# Side-chain changes in a minibinder against MobC

A lone tyrosine, the only aromatic residue in the binding site, lay among the leucines and isoleucines of a long, mostly helical surface. That surface belonged to the target, the plasmid mobilization relaxosome protein MobC from Bacteroidales.

Target sequence: MKENRDISIKIRLTEAEKEQLLQRSKEEGKSLSSFIRESALKGRSISKTDVQMIYELRKIGANINQLTKHINTLPSNENILYSLDRINQYLSDVETINRKLL

Starting minibinder, 70 residues: SPNERGLRAAIRELRRKARAGERRQRRLQREFRRSGGADQLRVLKQMLQVLQDLIANSADFLRKHIAYSL

Folding the sequences together gives this model.
């Protein structure tokens, strides 16, 4: 089944923005419209999502540092099992972030 | 383009390192179950190092992704 691209939108650009987009589309061997469509649909939101993921990674890193301090201070069977549980959770959190990146 | 090639290479590297880190974690989980006392503590510290490496890899990718996109 074929779907035709028969809907259009208008975007307003400065001359410099147009020149930059045109140059990037030429580098990829695409028409300007194809380059814009593919970048917008397959690209990820760069600013807010990337910044949020950095904050999440820094939070996990700080939690790992605190856990390391606790393990070094007073290891016990209860602390070891708690630490394993936290490590598994932090691993899952990092894997979730990586799936969003890929 | 150079930016797109660079980003694709960074994605491949993140995938490779994530898979390697996951394999290391699975090995350490098995070692943890077989160990006791001081050996369990050593294994936990190794698991923490693997997590720190995985975080560093993801943060490095994000910095590259931001740089290639700006």

Every structure and every effect on binding described here came from computation rather than experiment.

The binder's second helix made most of the starting interface, with Leu51 against that tyrosine, target Tyr90, while its first helix added contacts alongside. Each round mutated the baseline, meaning the best binder so far.

Round 1. Binding after Leu44Met and Ile66Leu was predicted to be reduced, and both were dropped. Binder Leu44 had rested against target Ile80 and Leu84, and binder Ile66 against target Asp50. Both mutations preserved hydrophobic character while changing shape, but the variant could not be placed reliably on the target, so its contacts were unknown and neither mutation could be singled out.

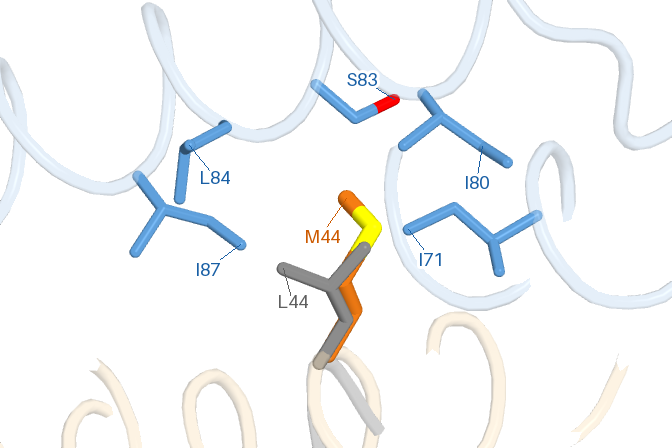
Leu44Met is shown with the old side chain in gray, the new one in orange, and target Ile71, Ile80, Ser83, Leu84 and Ile87 in blue. Dashes in these pictures mark polar contacts in a single prediction; the discussion ignores those that don't recur across predictions.

Round 2. Carrying Ser1Glu and Ile11Val, the modelled complex appeared about as stable as the baseline, which stayed in place. Binder position 1 had no lasting contact with either side chain. Binder Ile11 had only grazed target Leu102, whereas Val11 settled against it, and binder Leu44 picked up target Ile71. These added contacts brought no evident benefit.

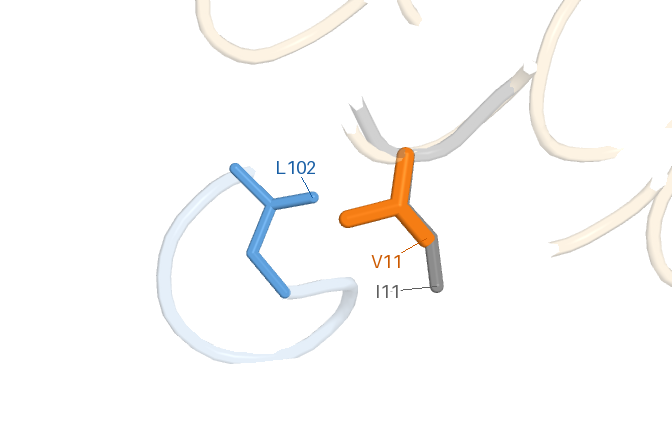
Ile11Val is shown beside target Leu102, with the old binder laid onto the new pose.

Round 3. The predicted consequence of Leu54Phe and Ala59Ser was weakened binding, so neither was kept. Binder Leu54 had brushed target Leu91 and Val94, and binder Ala59 had brushed target Leu57. A bulky ring or a polar hydroxyl might have suited these nonpolar neighbours poorly, but there was no dependable model of the complex to support either explanation.

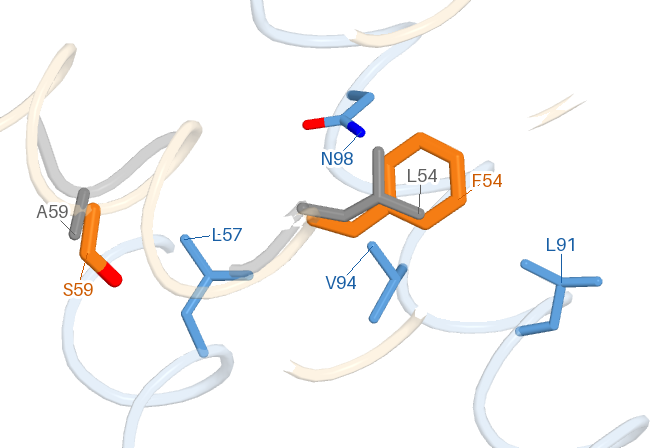
Leu54Phe and Ala59Ser are shown with target Leu57, Leu91, Val94 and Asn98.

Round 4. Upon Phe32Tyr, the complex was predicted to form less readily, and the baseline stood. Binder Phe32 had lain against target Ile80 and Leu84, while the tyrosine variant's placement was uncertain. Tyrosine adds only a hydroxyl, which is costly to bury without a hydrogen-bond partner, so this hydrophobic patch may have disfavored the extra polarity or length.

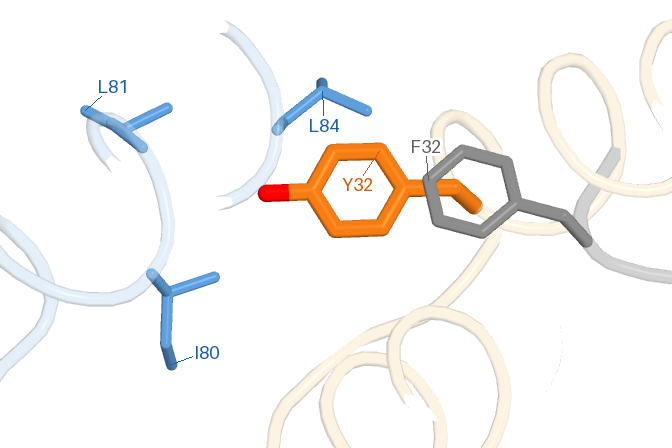
Phe32Tyr is shown with target Ile80, Leu81 and Leu84.

Round 5. Predicted binding after Gly37Val and Met47Trp was greatly reduced, and the pair was discarded. Gly37, in the binder's loop, had just reached target Ile80, and binder Met47 had nestled against target Leu84 and Ile87. No trustworthy arrangement emerged for the variant. Valine could have strained a turn that relied on glycine's flexibility, or rigid tryptophan could have overfilled methionine's space.

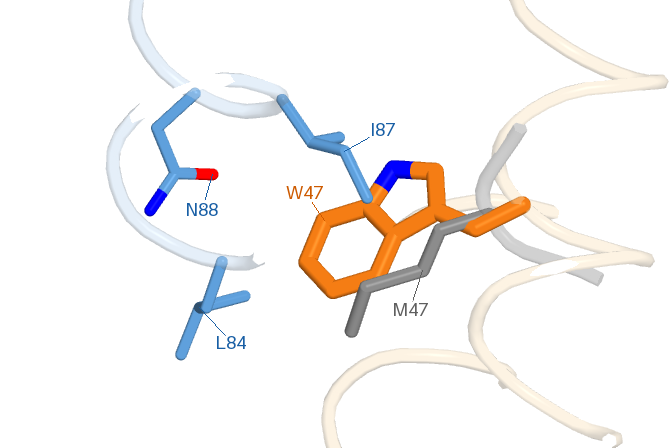
Met47Trp is shown with target Leu84, Ile87 and Asn88.

Round 6. With Glu4Asp, the computed complex looked about as stable as the baseline, and the mutation was not adopted. Neither acid at binder position 4 engaged the target consistently, which probably explains why shortening the side chain mattered little. Elsewhere, binder Leu44 gained contact with target Ser83, and binder Lys45 with target Ile71.

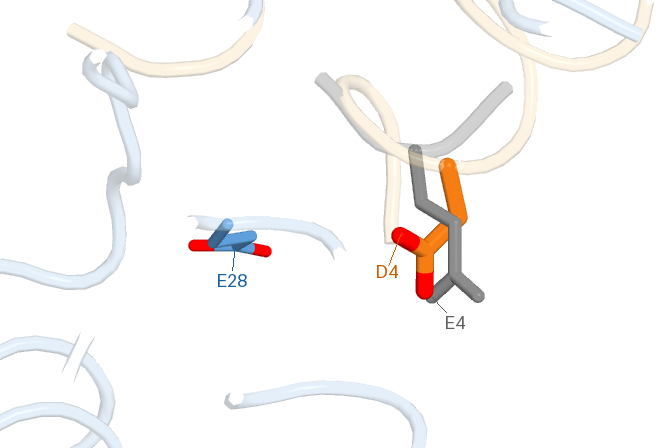
Glu4Asp is shown with target Glu28.

Round 7. The consequence of Ala18Gln was greatly strengthened predicted binding, and this variant became the baseline. Binder Ala18 had scarcely reached target Asn98, whereas the longer Gln18 packed against it. An amide side chain plausibly suited this polar interruption in a hydrophobic surface, although no hydrogen bond between the two was seen. Other shifts may have contributed: binder Leu41 gained target Ile80, and binder Leu44 gained target Ile71 and Ser83. Meanwhile binder Leu14 and Arg15 lost target Leu101 and Leu102, respectively.

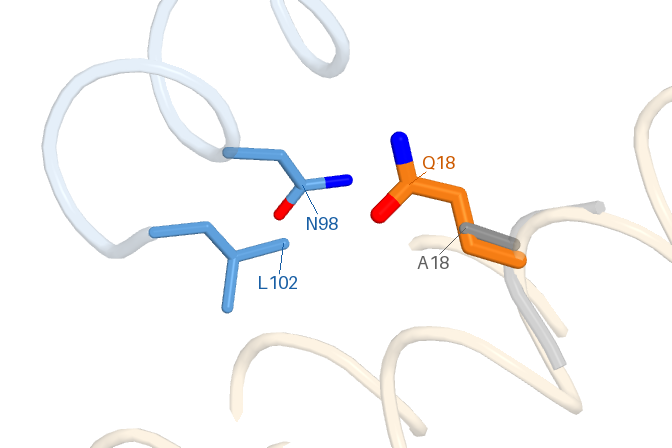
Ala18Gln is shown with target Asn98 and Leu102, with the old binder laid onto the new pose.

Round 8. Upon Leu41Phe and Phe61Ala, the complex was expected to form far less readily, so both were rejected. Binder Leu41 had contacted target Ile71, Pro75 and Ile80, and Phe41 exchanged the Ile71 contact for target Ser76. Binder Ala61 retained phenylalanine's partner, target Leu101, and added target Leu102, but offered much less surface to bury. Binder Leu44 lost target Ile71 and Ile87, and a new hydrogen bond from binder His65 to the backbone of target Leu101 evidently did not compensate. Either mutation, or both, could have been responsible.

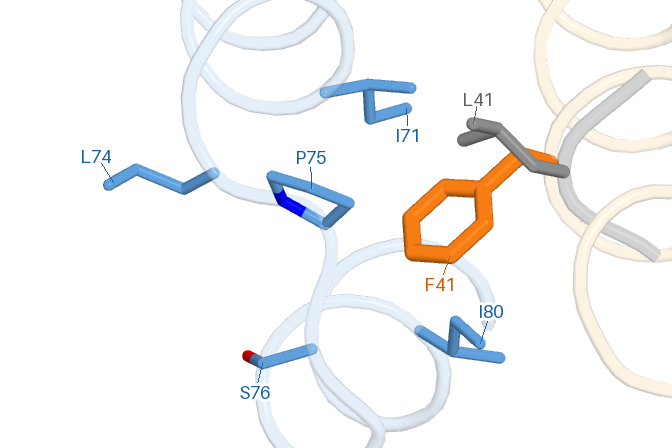
Leu41Phe is shown with target Ile71, Leu74, Pro75, Ser76 and Ile80.

Round 9. Binding after Leu41Met alone was predicted to fall sharply, and leucine stayed. Binder Met41 reached the same target residues, Ile71, Pro75 and Ile80, yet neighbouring binder Leu44 again lost target Ile71 and Ile87. Leucine's compact, branched shape may have supported the surrounding packing in a way that the longer methionine did not.

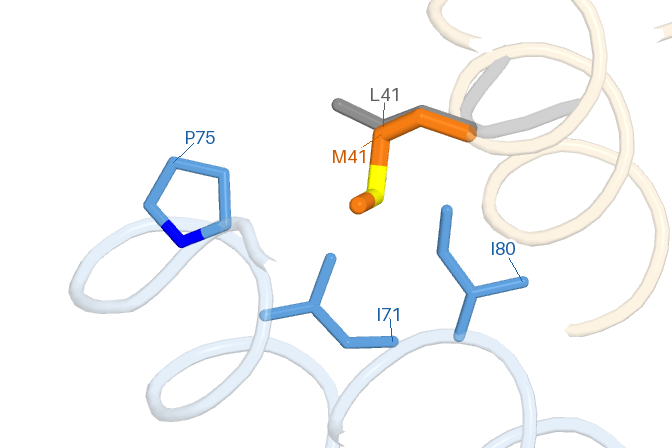
Leu41Met is shown with target Ile71, Pro75 and Ile80, with the old binder laid onto the new pose.

Round 10. Carrying Ser58His and His65Tyr, the complex was predicted to be far less stable than the baseline, and neither was retained. Binder Ser58 had sat against target Leu57 and hydrogen-bonded to target Asn98, while binder His65 had only skimmed target Arg44 and Asp50. The variant's position on the target was unresolved. Crowding at the small serine's site was a plausible cause, though the tyrosine could not be excluded.

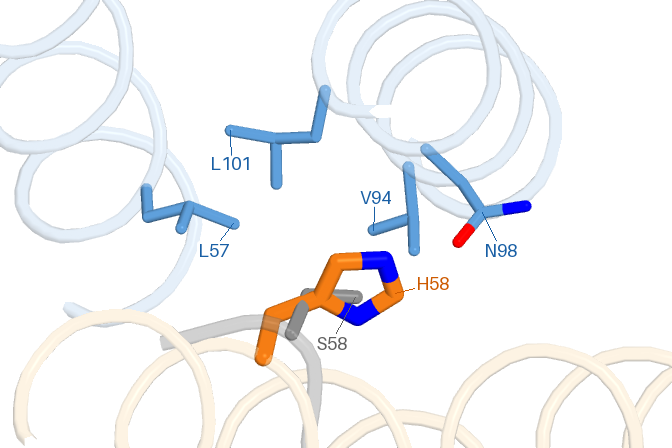
Ser58His is shown with target Leu57, Val94, Asn98 and Leu101.

Round 11. The computed consequence of Leu70Lys was much weaker binding, leaving the baseline unchanged. Leu70, the binder's terminal residue, had lightly touched target Arg44 and Ile46, while Lys70 held no persistent contact. Binder Leu41 also lost target Pro75, although binder Arg15 and Leu48 gained target Leu102 and Ile64, respectively. Losing a nonpolar contact and bringing a positive charge near arginine may both have hurt.

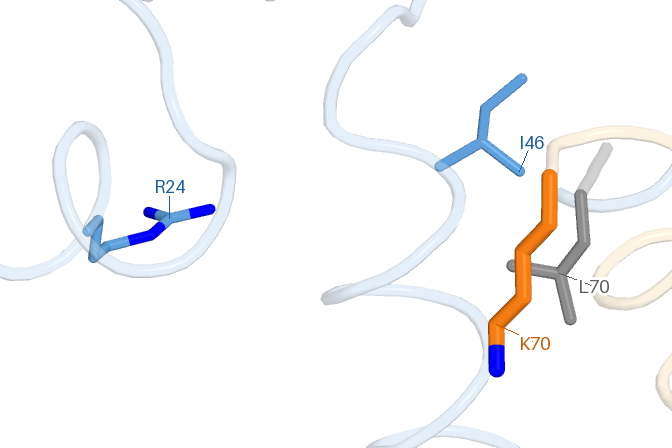
Leu70Lys is shown with target Arg24 and Ile46.

Round 12. Upon Leu70Trp, the modelled complex formed less readily, and the mutation was set aside. Like leucine, binder Trp70 made only glancing contact with target Arg44 and Ile46, and it also grazed target Arg24. Alongside gains elsewhere, binder Ile11 lost target Leu102 and binder Leu44 lost target Ile71. The larger ring apparently found no snug fit, so hydrophobicity alone seemed insufficient here.

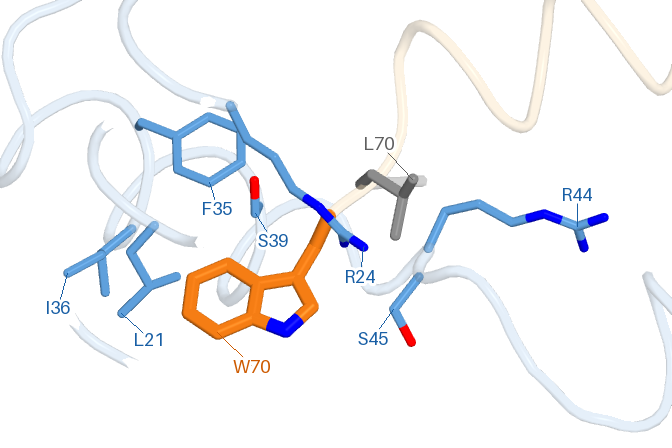
Leu70Trp is shown with target Leu21, Arg24, Phe35, Ile36, Ser39, Arg44 and Ser45.

Round 13. Binding after Leu70Ser was computed to be reduced, so leucine remained. Binder Ser70 gave up the light contacts with target Arg44 and Ile46, and binder Leu41 lost target Ile80. With charged, aromatic and small polar replacements all faring worse, a medium aliphatic side chain seemed preferred, though leucine's faint contacts did not fully explain why.

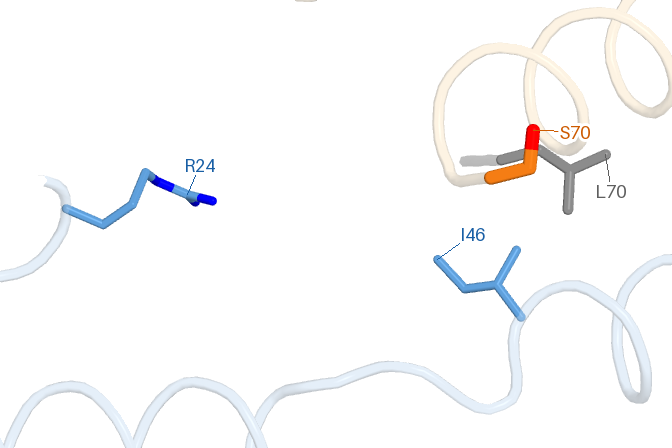
Leu70Ser is shown with target Arg24 and Ile46.

Round 14. Carrying Ile55Trp, the modelled complex appeared far more stable than the baseline and replaced it. Binder Trp55 kept isoleucine's contacts with target Leu57, Ile60 and Val94, extended to target Gly61 and Ile64, and hydrogen-bonded to the backbone of target Leu57. Glycine can leave a hollow on a helix surface, and the indole probably filled such a space while satisfying its own NH group. Elsewhere, binder Gln52 gained a hydrogen bond to target Thr68, binder Lys45 lost its bond to target Asn72, and binder Gln18 no longer packed against target Asn98.

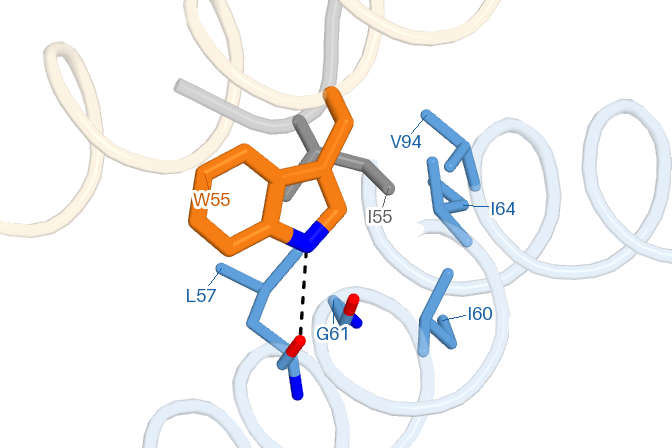
Ile55Trp is shown with target Leu57, Ile60, Gly61, Ile64 and Val94.

Round 15. The predicted consequence of Gln25Trp and Phe32Leu was strengthened binding, and both entered the baseline. Binder Gln25 had contacted target Leu91, and Trp25 covered target Ile87 as well. Binder Leu32 preserved phenylalanine's contacts with target Ile80 and Leu84. Binder Leu41, Leu48 and Leu54 gained target Leu74, Ile71 and Leu91, respectively, while binder Gln29 lost its hydrogen bond to target Asn88. Broader hydrophobic packing may have outweighed that loss, but the credit belonged to the pair.

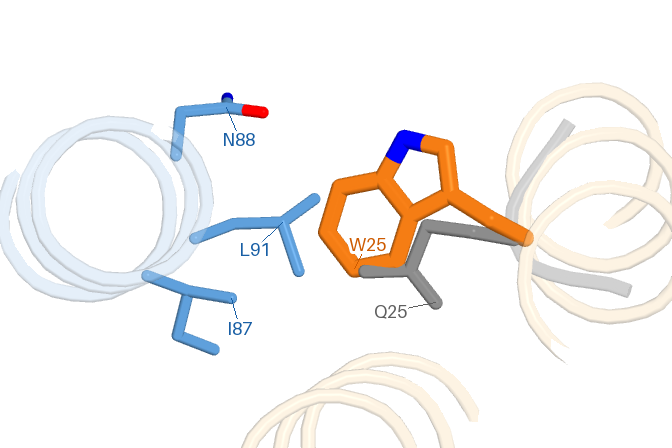
Gln25Trp is shown with target Ile87, Asn88 and Leu91.

Round 16. Upon Ala59Gly, the complex was predicted to form about as readily, and alanine was kept. Both residues merely brushed target Leu57, suggesting that the methyl group contributed little. Binder Leu54 lost its packing against target Leu91 without an evident penalty.

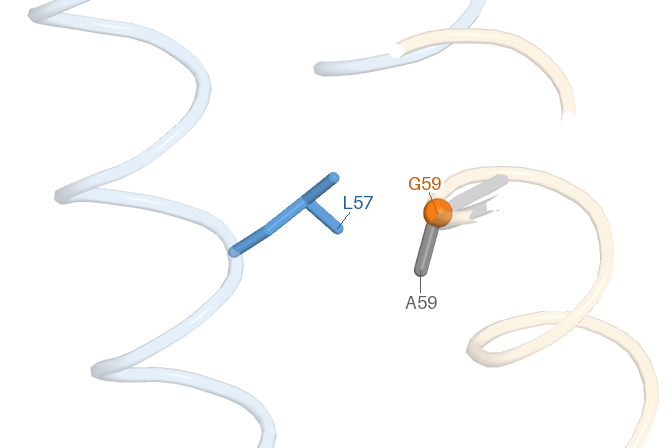
Ala59Gly is shown with target Leu57.

The best design was the baseline from round 15, carrying Ala18Gln, Gln25Trp, Phe32Leu and Ile55Trp. Its interface was modelled with confidence, and its predicted binding was far better than that of the start.

Final sequence: SPNERGLRAAIRELRRKQRAGERRWRRLQRELRRSGGADQLRVLKQMLQVLQDLWANSADFLRKHIAYSL

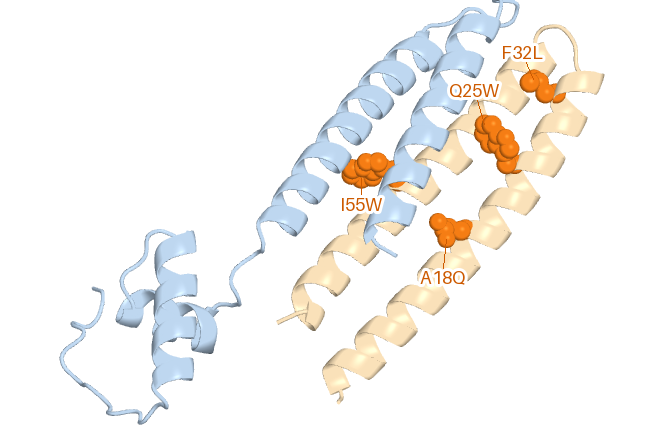
The whole final complex is shown with the target in pale blue, the binder in pale orange, and the side chains that differ from the start as orange spheres.

Overall, the predictions favored a long hydrophobic face on the binder's second helix, built from Leu41, Leu44, Met47, Leu48, Leu51, Leu54, Trp55, Phe61, Leu62 and Ile66. The clearest preferences on that face were branched leucine at position 41 and tryptophan at position 55, where the ring lay against target Gly61. On the first helix, they favored glutamine over alanine at position 18, and Trp25 together with Leu32 over the target's Ile80 to Leu91 stretch. Binder Gln52 and Ser58 supplied hydrogen bonds to target Thr68 and Asn98, and leucine was the best residue tried at binder position 70.

The predictions argued against methionine at binder position 41, tyrosine at 32, and lysine, tryptophan or serine at 70. They also suggested caution with extra bulk at binder positions 37, 41, 47, 54, 58 and 65, and with trimming binder Phe61, although those mutations were tried only in pairs.